# Substitutions in a minibinder against a DUF5615 family PIN-like protein

The target is a DUF5615 family PIN-like protein from Bacteroidota: MKLLFDQNISFRVISKLDTIFHGSGQVKDLGLQNYSDINIWKYAKENNFSIVTFDSDFFDLANLYGHPPKIIWLRTGNRTTQELAELLISKSEVIIDFISNPTNNELACIEIDI

The starting design is a 64-residue minibinder: MLSFEEFIEKAIREGKFATPNALVASDDPEKIREYVKKSKEDPEIRARAEAMYEEYVERERAKQ

Computed backbone of the complex, before any changes:
Amino acid sequence: MKLLFDQNISFRVISKLDTIFHGSGQVKDLGLQNYSDINIWKYAKENNFSIVTFDSDFFDLANLYGHPPKIIWLRTGNRTTQELAELLISKSEVIIDFISNPTNNELACIEIDI
Amino acid sequence: MLSFEEFIEKAIREGKFATPNALVASDDPEKIREYVKKSKEDPEIRARAEAMYEEYVERERAKQ
């Protein structure tokens, strides 16, 4: 499964996660930096990404339109690149289960509230 | 067998706790306490939490 990281999340986080979330990308690296939030959301849907974000905007889109894509909303406060990578690694089983387990299909979003 | 509160705390740590719009995962003790309070006080959240707990209790009784 692959993650699309919001442009507020360093692309260096992606390299630390490659063995777990292979094929993941960041908005700037994919040339999406000028896209509106709805167009990024549509891109994620069409390309089988789940979205990782610090912002409520994608959460609001998912509540309006459902999934796919699934949204991982990080409510973690400020983190260094290393701290964020470690957080996502430590929660990787939770994130994978949320995305892949059919029993979770009722909800489009998970909040990581640390 | 876990108590209701212990069960909900575990669900929060495992990312299985549901609010109306999202699942929630946390391992911050203060955040966990707040979500446990919501599971008792918010009607929609309480209904889901009670249903989850009843399923858990039934599974534990089936093991005995």

All structures and binding changes here are predicted by a computational model, not measured.

Candidate 1. Q: Binder R13 grazes target K91 and V94, while A25, on the binder's strand, makes backbone hydrogen bonds with target E111 and D113. Is R13->Q with A25->L stronger, weaker or unchanged? A: Far weaker, the model predicts. L25 adds packing against target K91, V94 and I110, but binder L23 and Y35 lose packing against L107 and D113 respectively, which may outweigh the gain.

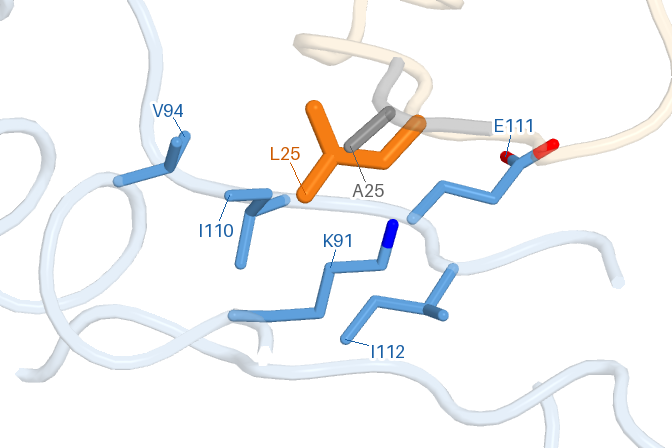
A25->L near target K91, V94 and I110, with the old side chain gray, the new one orange and target residues blue. Dashes in these pictures mark polar contacts in a single prediction; some don't hold up in repeat predictions, and the text doesn't count them.

Candidate 2. Q: In a binder loop, G15 skims target V94 and I110, and A18 skims L107. Keep or cut G15->M with A18->I? A: Cut; predicted binding worsens sharply. The model cannot place the binder reliably. Perhaps the loop needs glycine's flexibility or lacks room for bulk.

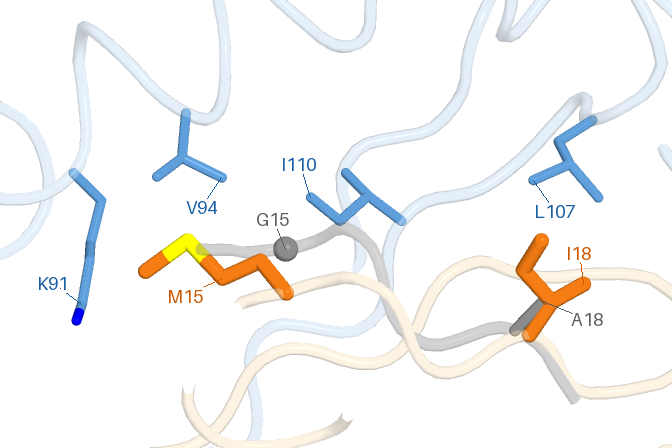
G15->M and A18->I beside target K91, V94, L107 and I110.

Candidate 3. Q: Binder P20 brushes target L107, and L23 nestles against F98, L107 and I110. Could P20->H with L23->V boost affinity? A: No, predicted binding stays about level, and the start remains the incumbent. Both positions keep their partners, suggesting a smaller hydrophobic residue suffices at 23, although binder R48 loses its salt bridge to target E106.

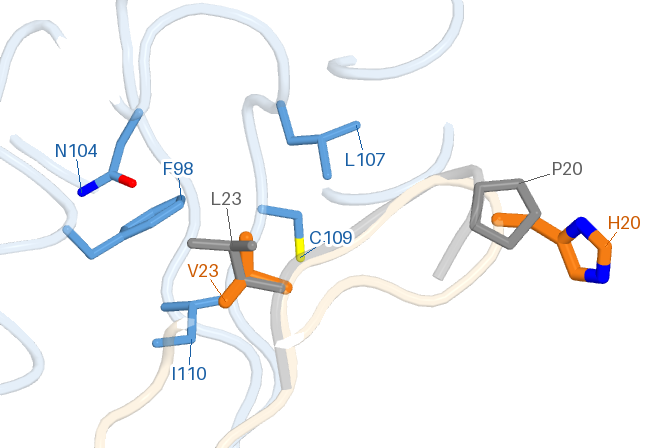
L23->V and P20->H with target F98, L107 and I110.

Candidate 4. Q: Binder K16 forms a salt bridge with target D97, and A25 pairs with the backbone of E111 and D113. Does K16->R with A25->R make a weaker or stronger partner? A: Much weaker, by prediction. No dependable binding mode emerges. Arginine at 25 plausibly suits neither the target's nonpolar V94 nor its positive K91.

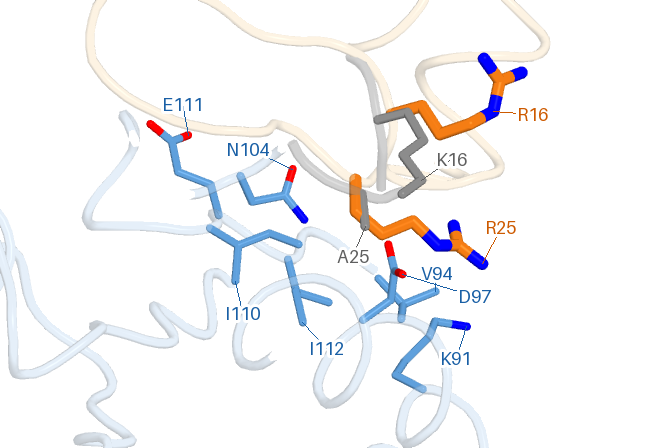
A25->R and K16->R with target K91, V94, D97 and I110.

Candidate 5. Q: Binder N21 rests against target F59 and N63, and D27 pairs with the charge of K91. Do N21->H and D27->E strengthen binding, weaken it or neither? A: They weaken modelled binding greatly. E27 keeps the salt bridge and adds contacts, but H21 loses target N63. Target D113 also loses binder Y35 and sits near binder D28, whose like charge may repel it.

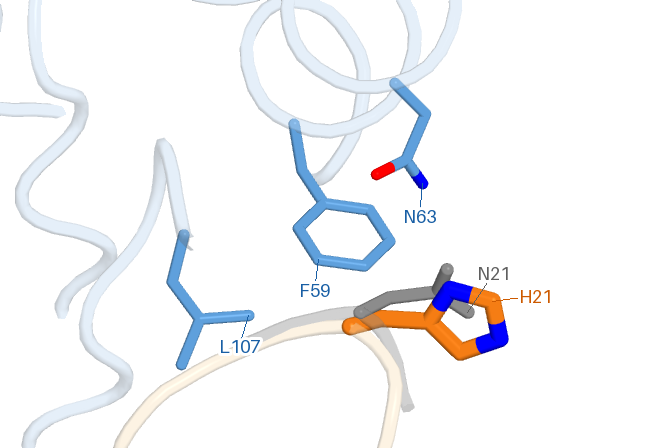
N21->H beside target F59, N63 and L107.

Candidate 6. Q: Binder D27 and R48 form salt bridges with target K91 and E106, respectively. What is the call on D27->R with R48->M? A: Cut; expected binding falls steeply. The binder's placement becomes uncertain, possibly because neither bridge can form and R27 brings positive charge toward a lysine.

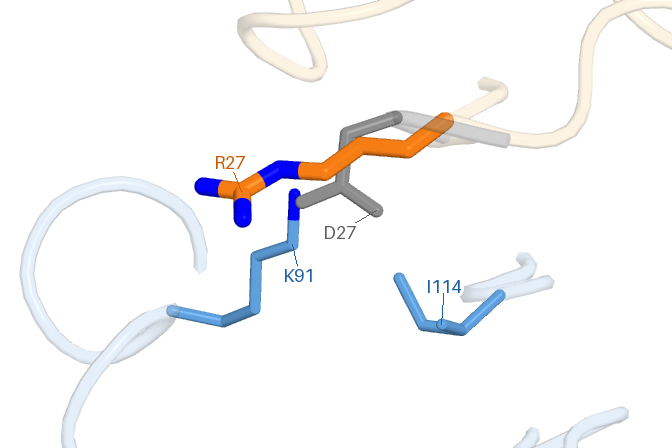
D27->R near target K91 and I114.

Candidate 7. Q: Binder L23 touches target F98, L107 and I110, while A25 offers only backbone bonds. Could L23->F with A25->F raise affinity? A: Yes, predicted binding improves, and this becomes the incumbent. F23 additionally reaches target N104 and E106, F25 lies against K91, V94, I112 and I114, and binder K16 gains a hydrogen bond to N104. The rings probably bury more surface while preserving strand pairing, though their separate contributions are unknown.

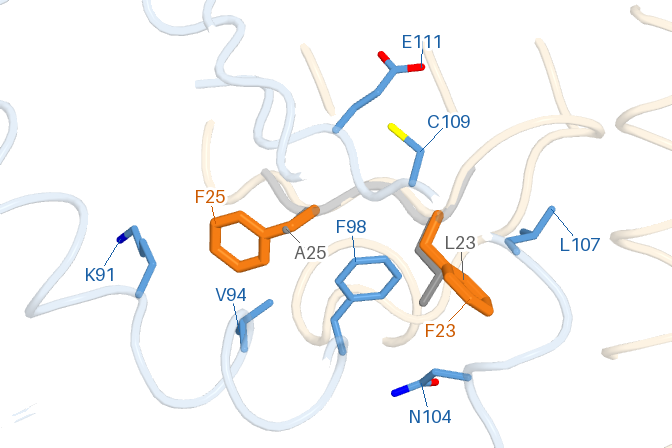
L23->F and A25->F among target K91, V94, F98, N104 and L107.

Candidate 8. Q: Target D113 has a backbone hydrogen bond with binder S26 and a salt bridge with binder K31. Is the S26->E, K31->A variant a weaker or stronger partner? A: Far weaker in the model, with no trustworthy pose. Removing a positive charge and adding a negative one near D113 probably turns attraction into repulsion.

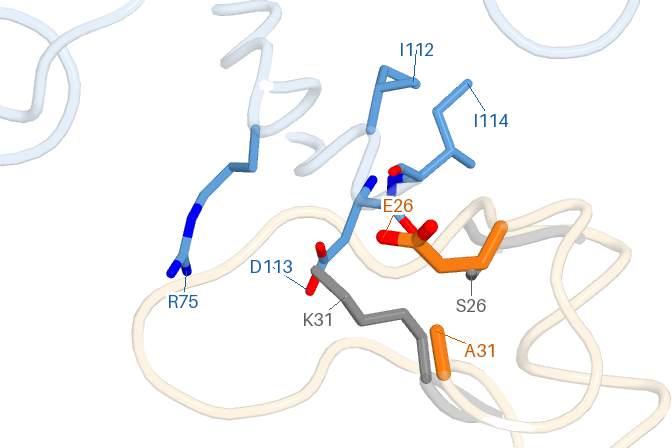
S26->E and K31->A laid onto the incumbent's pose, near target R75, D113 and I114.

Candidate 9. Q: Binder D27 and K31 complement the charges of target K91 and D113. Where does D27->I with K31->F belong: stronger, weaker or unchanged? A: Predicted binding is much weaker. No reliable complex results, and a likely cause is that hydrophobic side chains cannot replace either salt bridge.

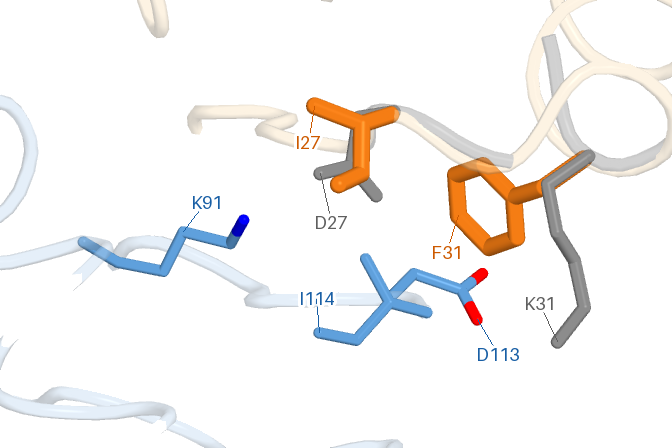
K31->F and D27->I overlaid on the incumbent's pose, with target K91, D113 and I114.

Candidate 10. Q: Binder A22 sits against target C109 and E111, and R48 bridges to E106. Keep or cut A22->I with R48->Q? A: Cut; computed binding worsens. I22 adds target F59, W73 and I110, but Q48 has no lasting contact and binder V24 loses E111. The missing salt bridge may cost more than the extra packing returns.

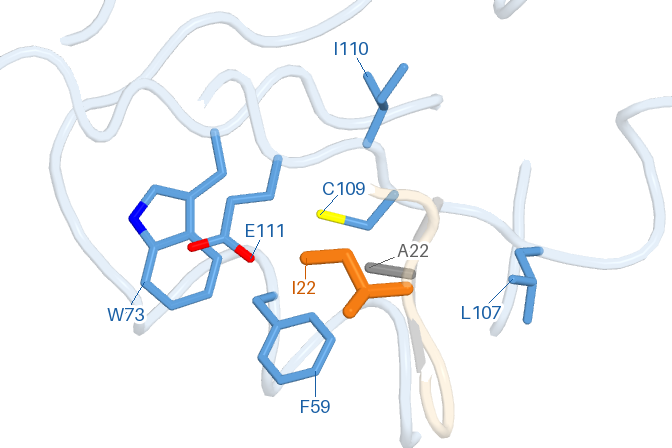
A22->I among target F59, W73, C109, I110 and E111.

Candidate 11. Q: Binder D27 pairs with target K91, while Y35 leans on D113 and hydrogen-bonds to it. Could D27->G with Y35->A boost binding? A: No, predicted binding drops heavily, and the docking is unresolved. Both substitutions strip away interacting side-chain groups, presumably loosening this end of the interface.

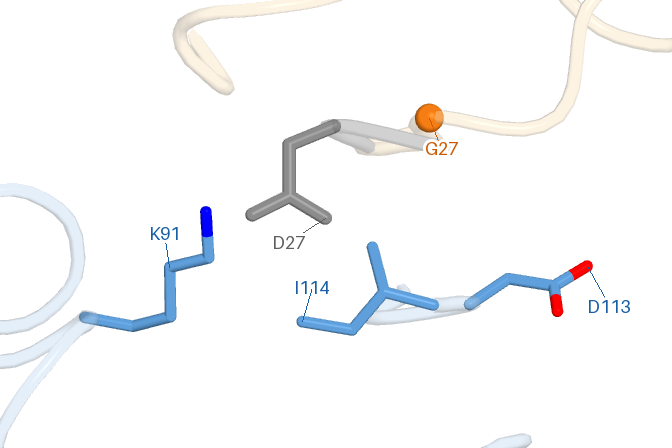
D27->G beside target K91, D113 and I114.

Candidate 12. Q: Binder E14 only just reaches target V94, and N21 contacts F59 and N63. Does E14->Y with N21->P give a weaker or stronger partner? A: A far weaker one, the model says. Both positions keep their contacts, and binder F23 merely loses target E106. The contacts do not explain so large a drop.

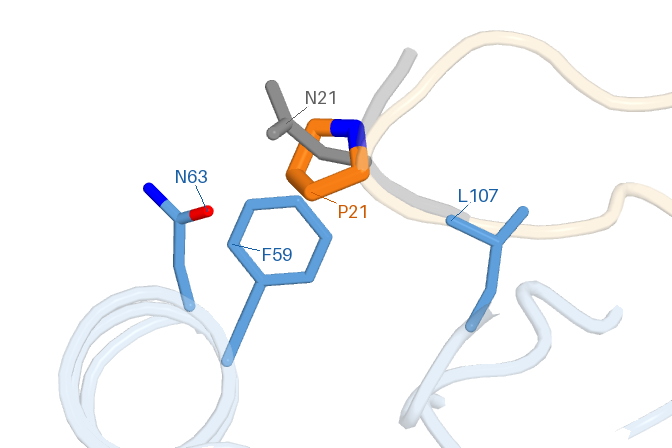
N21->P with target F59, N63 and L107.

Candidate 13. Q: Binder S26 and K31 both hold target D113. Is S26->E with K31->Y stronger, weaker or unchanged? A: Much weaker, as computed, and without a credible bound arrangement. Tyrosine cannot supply lysine's charge, but this candidate shares S26->E with candidate 8, so the glutamate could account for both results.

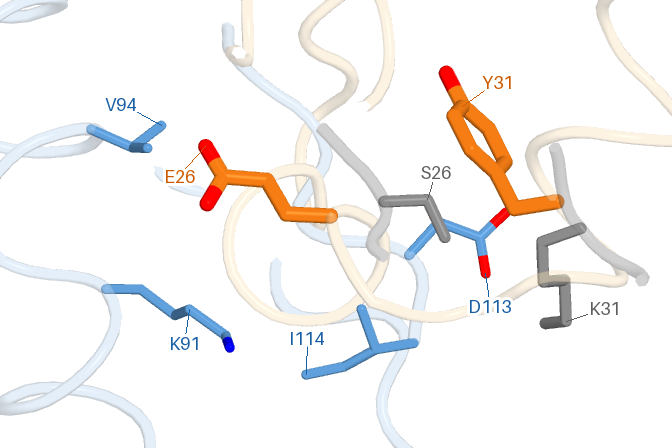
S26->E and K31->Y placed on the incumbent's pose, near target K91, D113 and I114.

Candidate 14. Q: Binder V24 lies against target E111, and D27 bridges to K91. What is the verdict on V24->R with D27->L? A: Cut; modelled binding is far poorer. Arginine could in principle pair with E111, but no convincing pose appears. Crowding at 24 or losing the charge at 27 may be responsible.

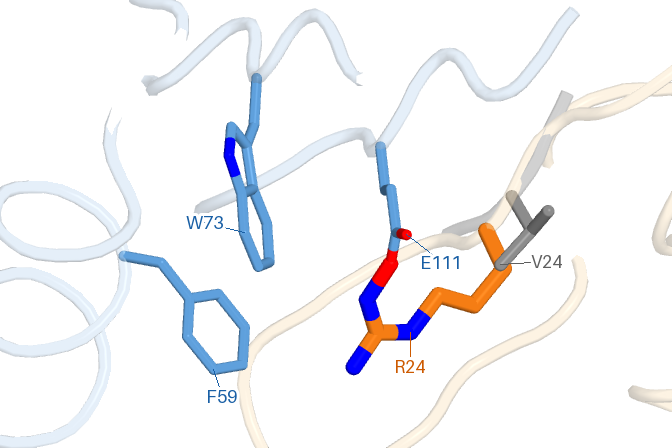
V24->R near target F59, W73 and E111.

Candidate 15. Q: Binder F23 covers the target patch around F98, and F25 covers K91, V94, I112 and I114. Could F23->L with F25->S increase affinity? A: No, predicted affinity falls. L23 loses target E106, S25 trades its packing for a hydrogen bond to K91, and binder K16 loses its bond to N104. Backbone pairing survives, suggesting that side-chain burial matters too.

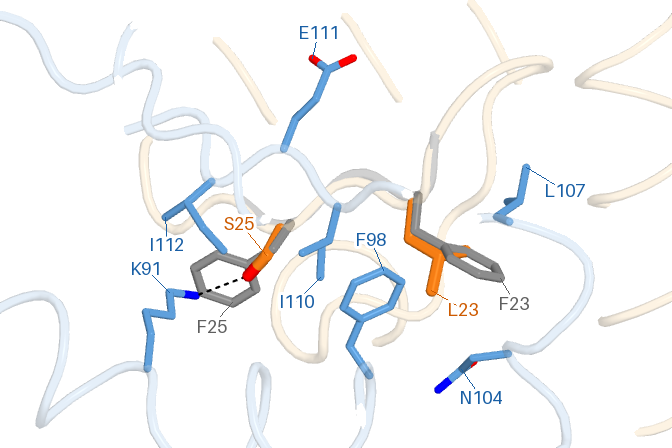
F23->L and F25->S with target K91, F98, L107 and I112.

Candidate 16. Q: Binder K16 engages target D97 and N104, and S26 bonds to the backbone of D113. Is the K16->S, S26->N variant a weaker or stronger partner? A: It is predicted to be far weaker, and its position is uncertain. Serine lacks lysine's reach and charge, and asparagine may fit poorly at 26.

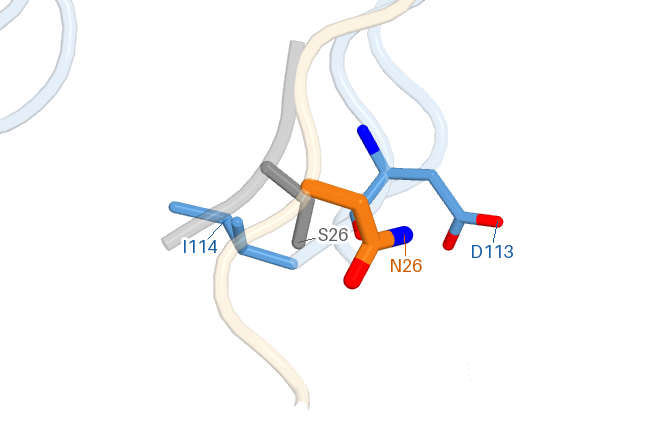
S26->N beside target D113 and I114.

Candidate 17. Q: Binder A22 touches target C109 and E111, and F25 touches K91, V94, I112 and I114. Is A22->S with F25->V stronger, weaker or unchanged? A: Stronger, by prediction, making it the incumbent. S22 keeps its packing and adds a hydrogen bond to target E111, while V25 settles against V94, I110 and I112. The new bond, valine's preference for strands, or both may explain the gain.

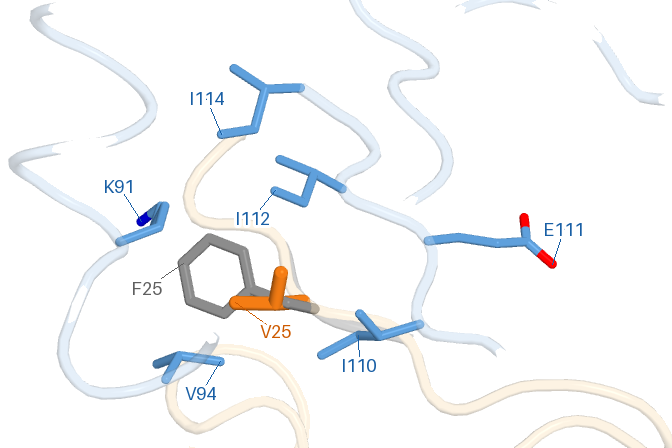
F25->V among target K91, V94, I110, I112 and I114.

Candidate 18. Q: Binder F23 contacts target residues including F98, L107 and I110, and D27 pairs with K91. Keep or cut F23->N with D27->I? A: Cut; expected binding worsens greatly, with no well-defined complex. This likely reflects a double mismatch: a polar amide facing a greasy patch, and a hydrocarbon facing a charge.

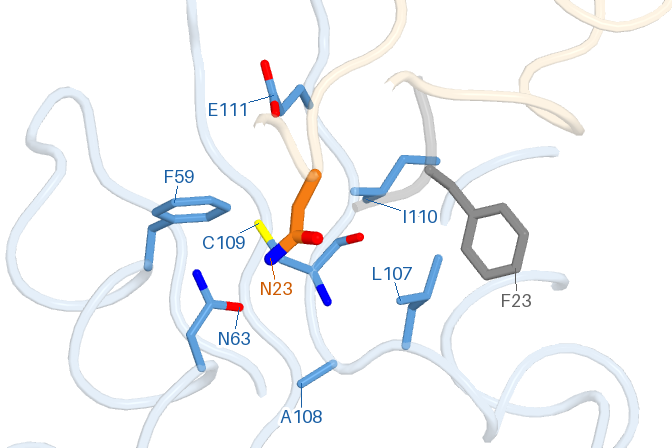
F23->N superimposed on the incumbent's pose, with target L107, C109, I110 and E111.

Candidate 19. Q: Binder T19 lightly contacts target L107 and E111, while S22 touches C109 and bonds to E111. Could T19->I with S22->W boost binding? A: No, computed binding declines sharply. W22 keeps serine's contacts and adds target W73, but I19 makes no persistent contact and binder N21 loses N63. The large ring may displace the loop.

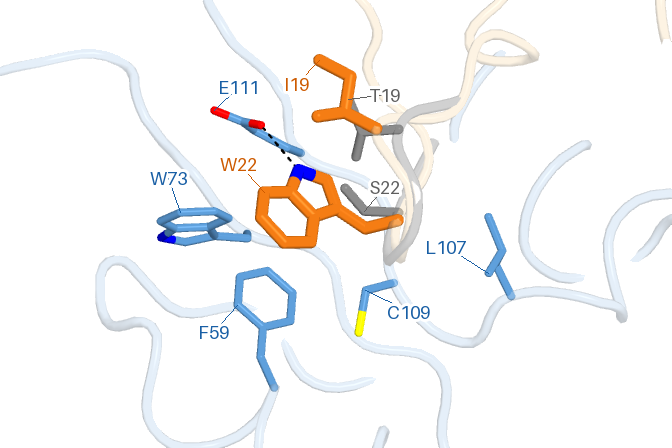
S22->W and T19->I near target W73, L107, C109 and E111.

The best design overall is candidate 17, which carries A22->S, L23->F and A25->V and is predicted to bind far better than the start: MLSFEEFIEKAIREGKFATPNSFVVSDDPEKIREYVKKSKEDPEIRARAEAMYEEYVERERAKQ

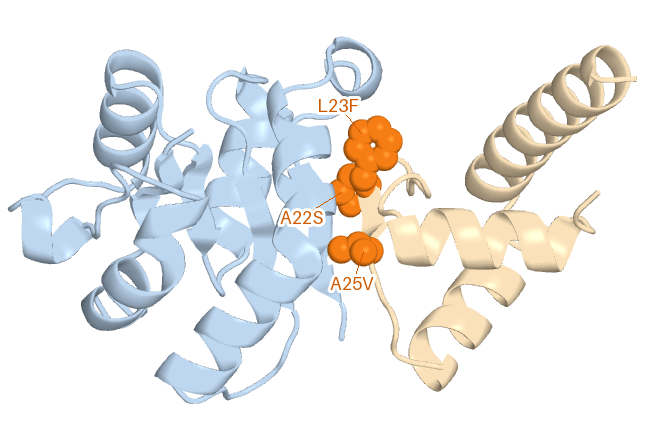
The final complex, with the target pale blue, the binder pale orange and side chains that differ from the start as orange spheres.

For this target, the predictions favor a binder strand whose positions 23 and 25 pair with the backbone of target C109, E111 and D113. Both suit hydrophobic side chains: the best combination puts phenylalanine at 23 against target F98, L107 and I110, and valine at 25 against V94, I110 and I112. Beside them, binder S22 hydrogen-bonds to target E111, and N21 rests on F59 and N63.

Around that core, the model favors complementary charges: binder K16, D27, K31 and R48 opposite target D97, K91, D113 and E106, with binder S26 and Y35 also holding D113. It disfavors designs that remove these bridges, put polar residues at 23 or 25, or add bulk at 22, even when new contacts appear. Because every substitution comes paired with another, these preferences for individual positions remain inferences.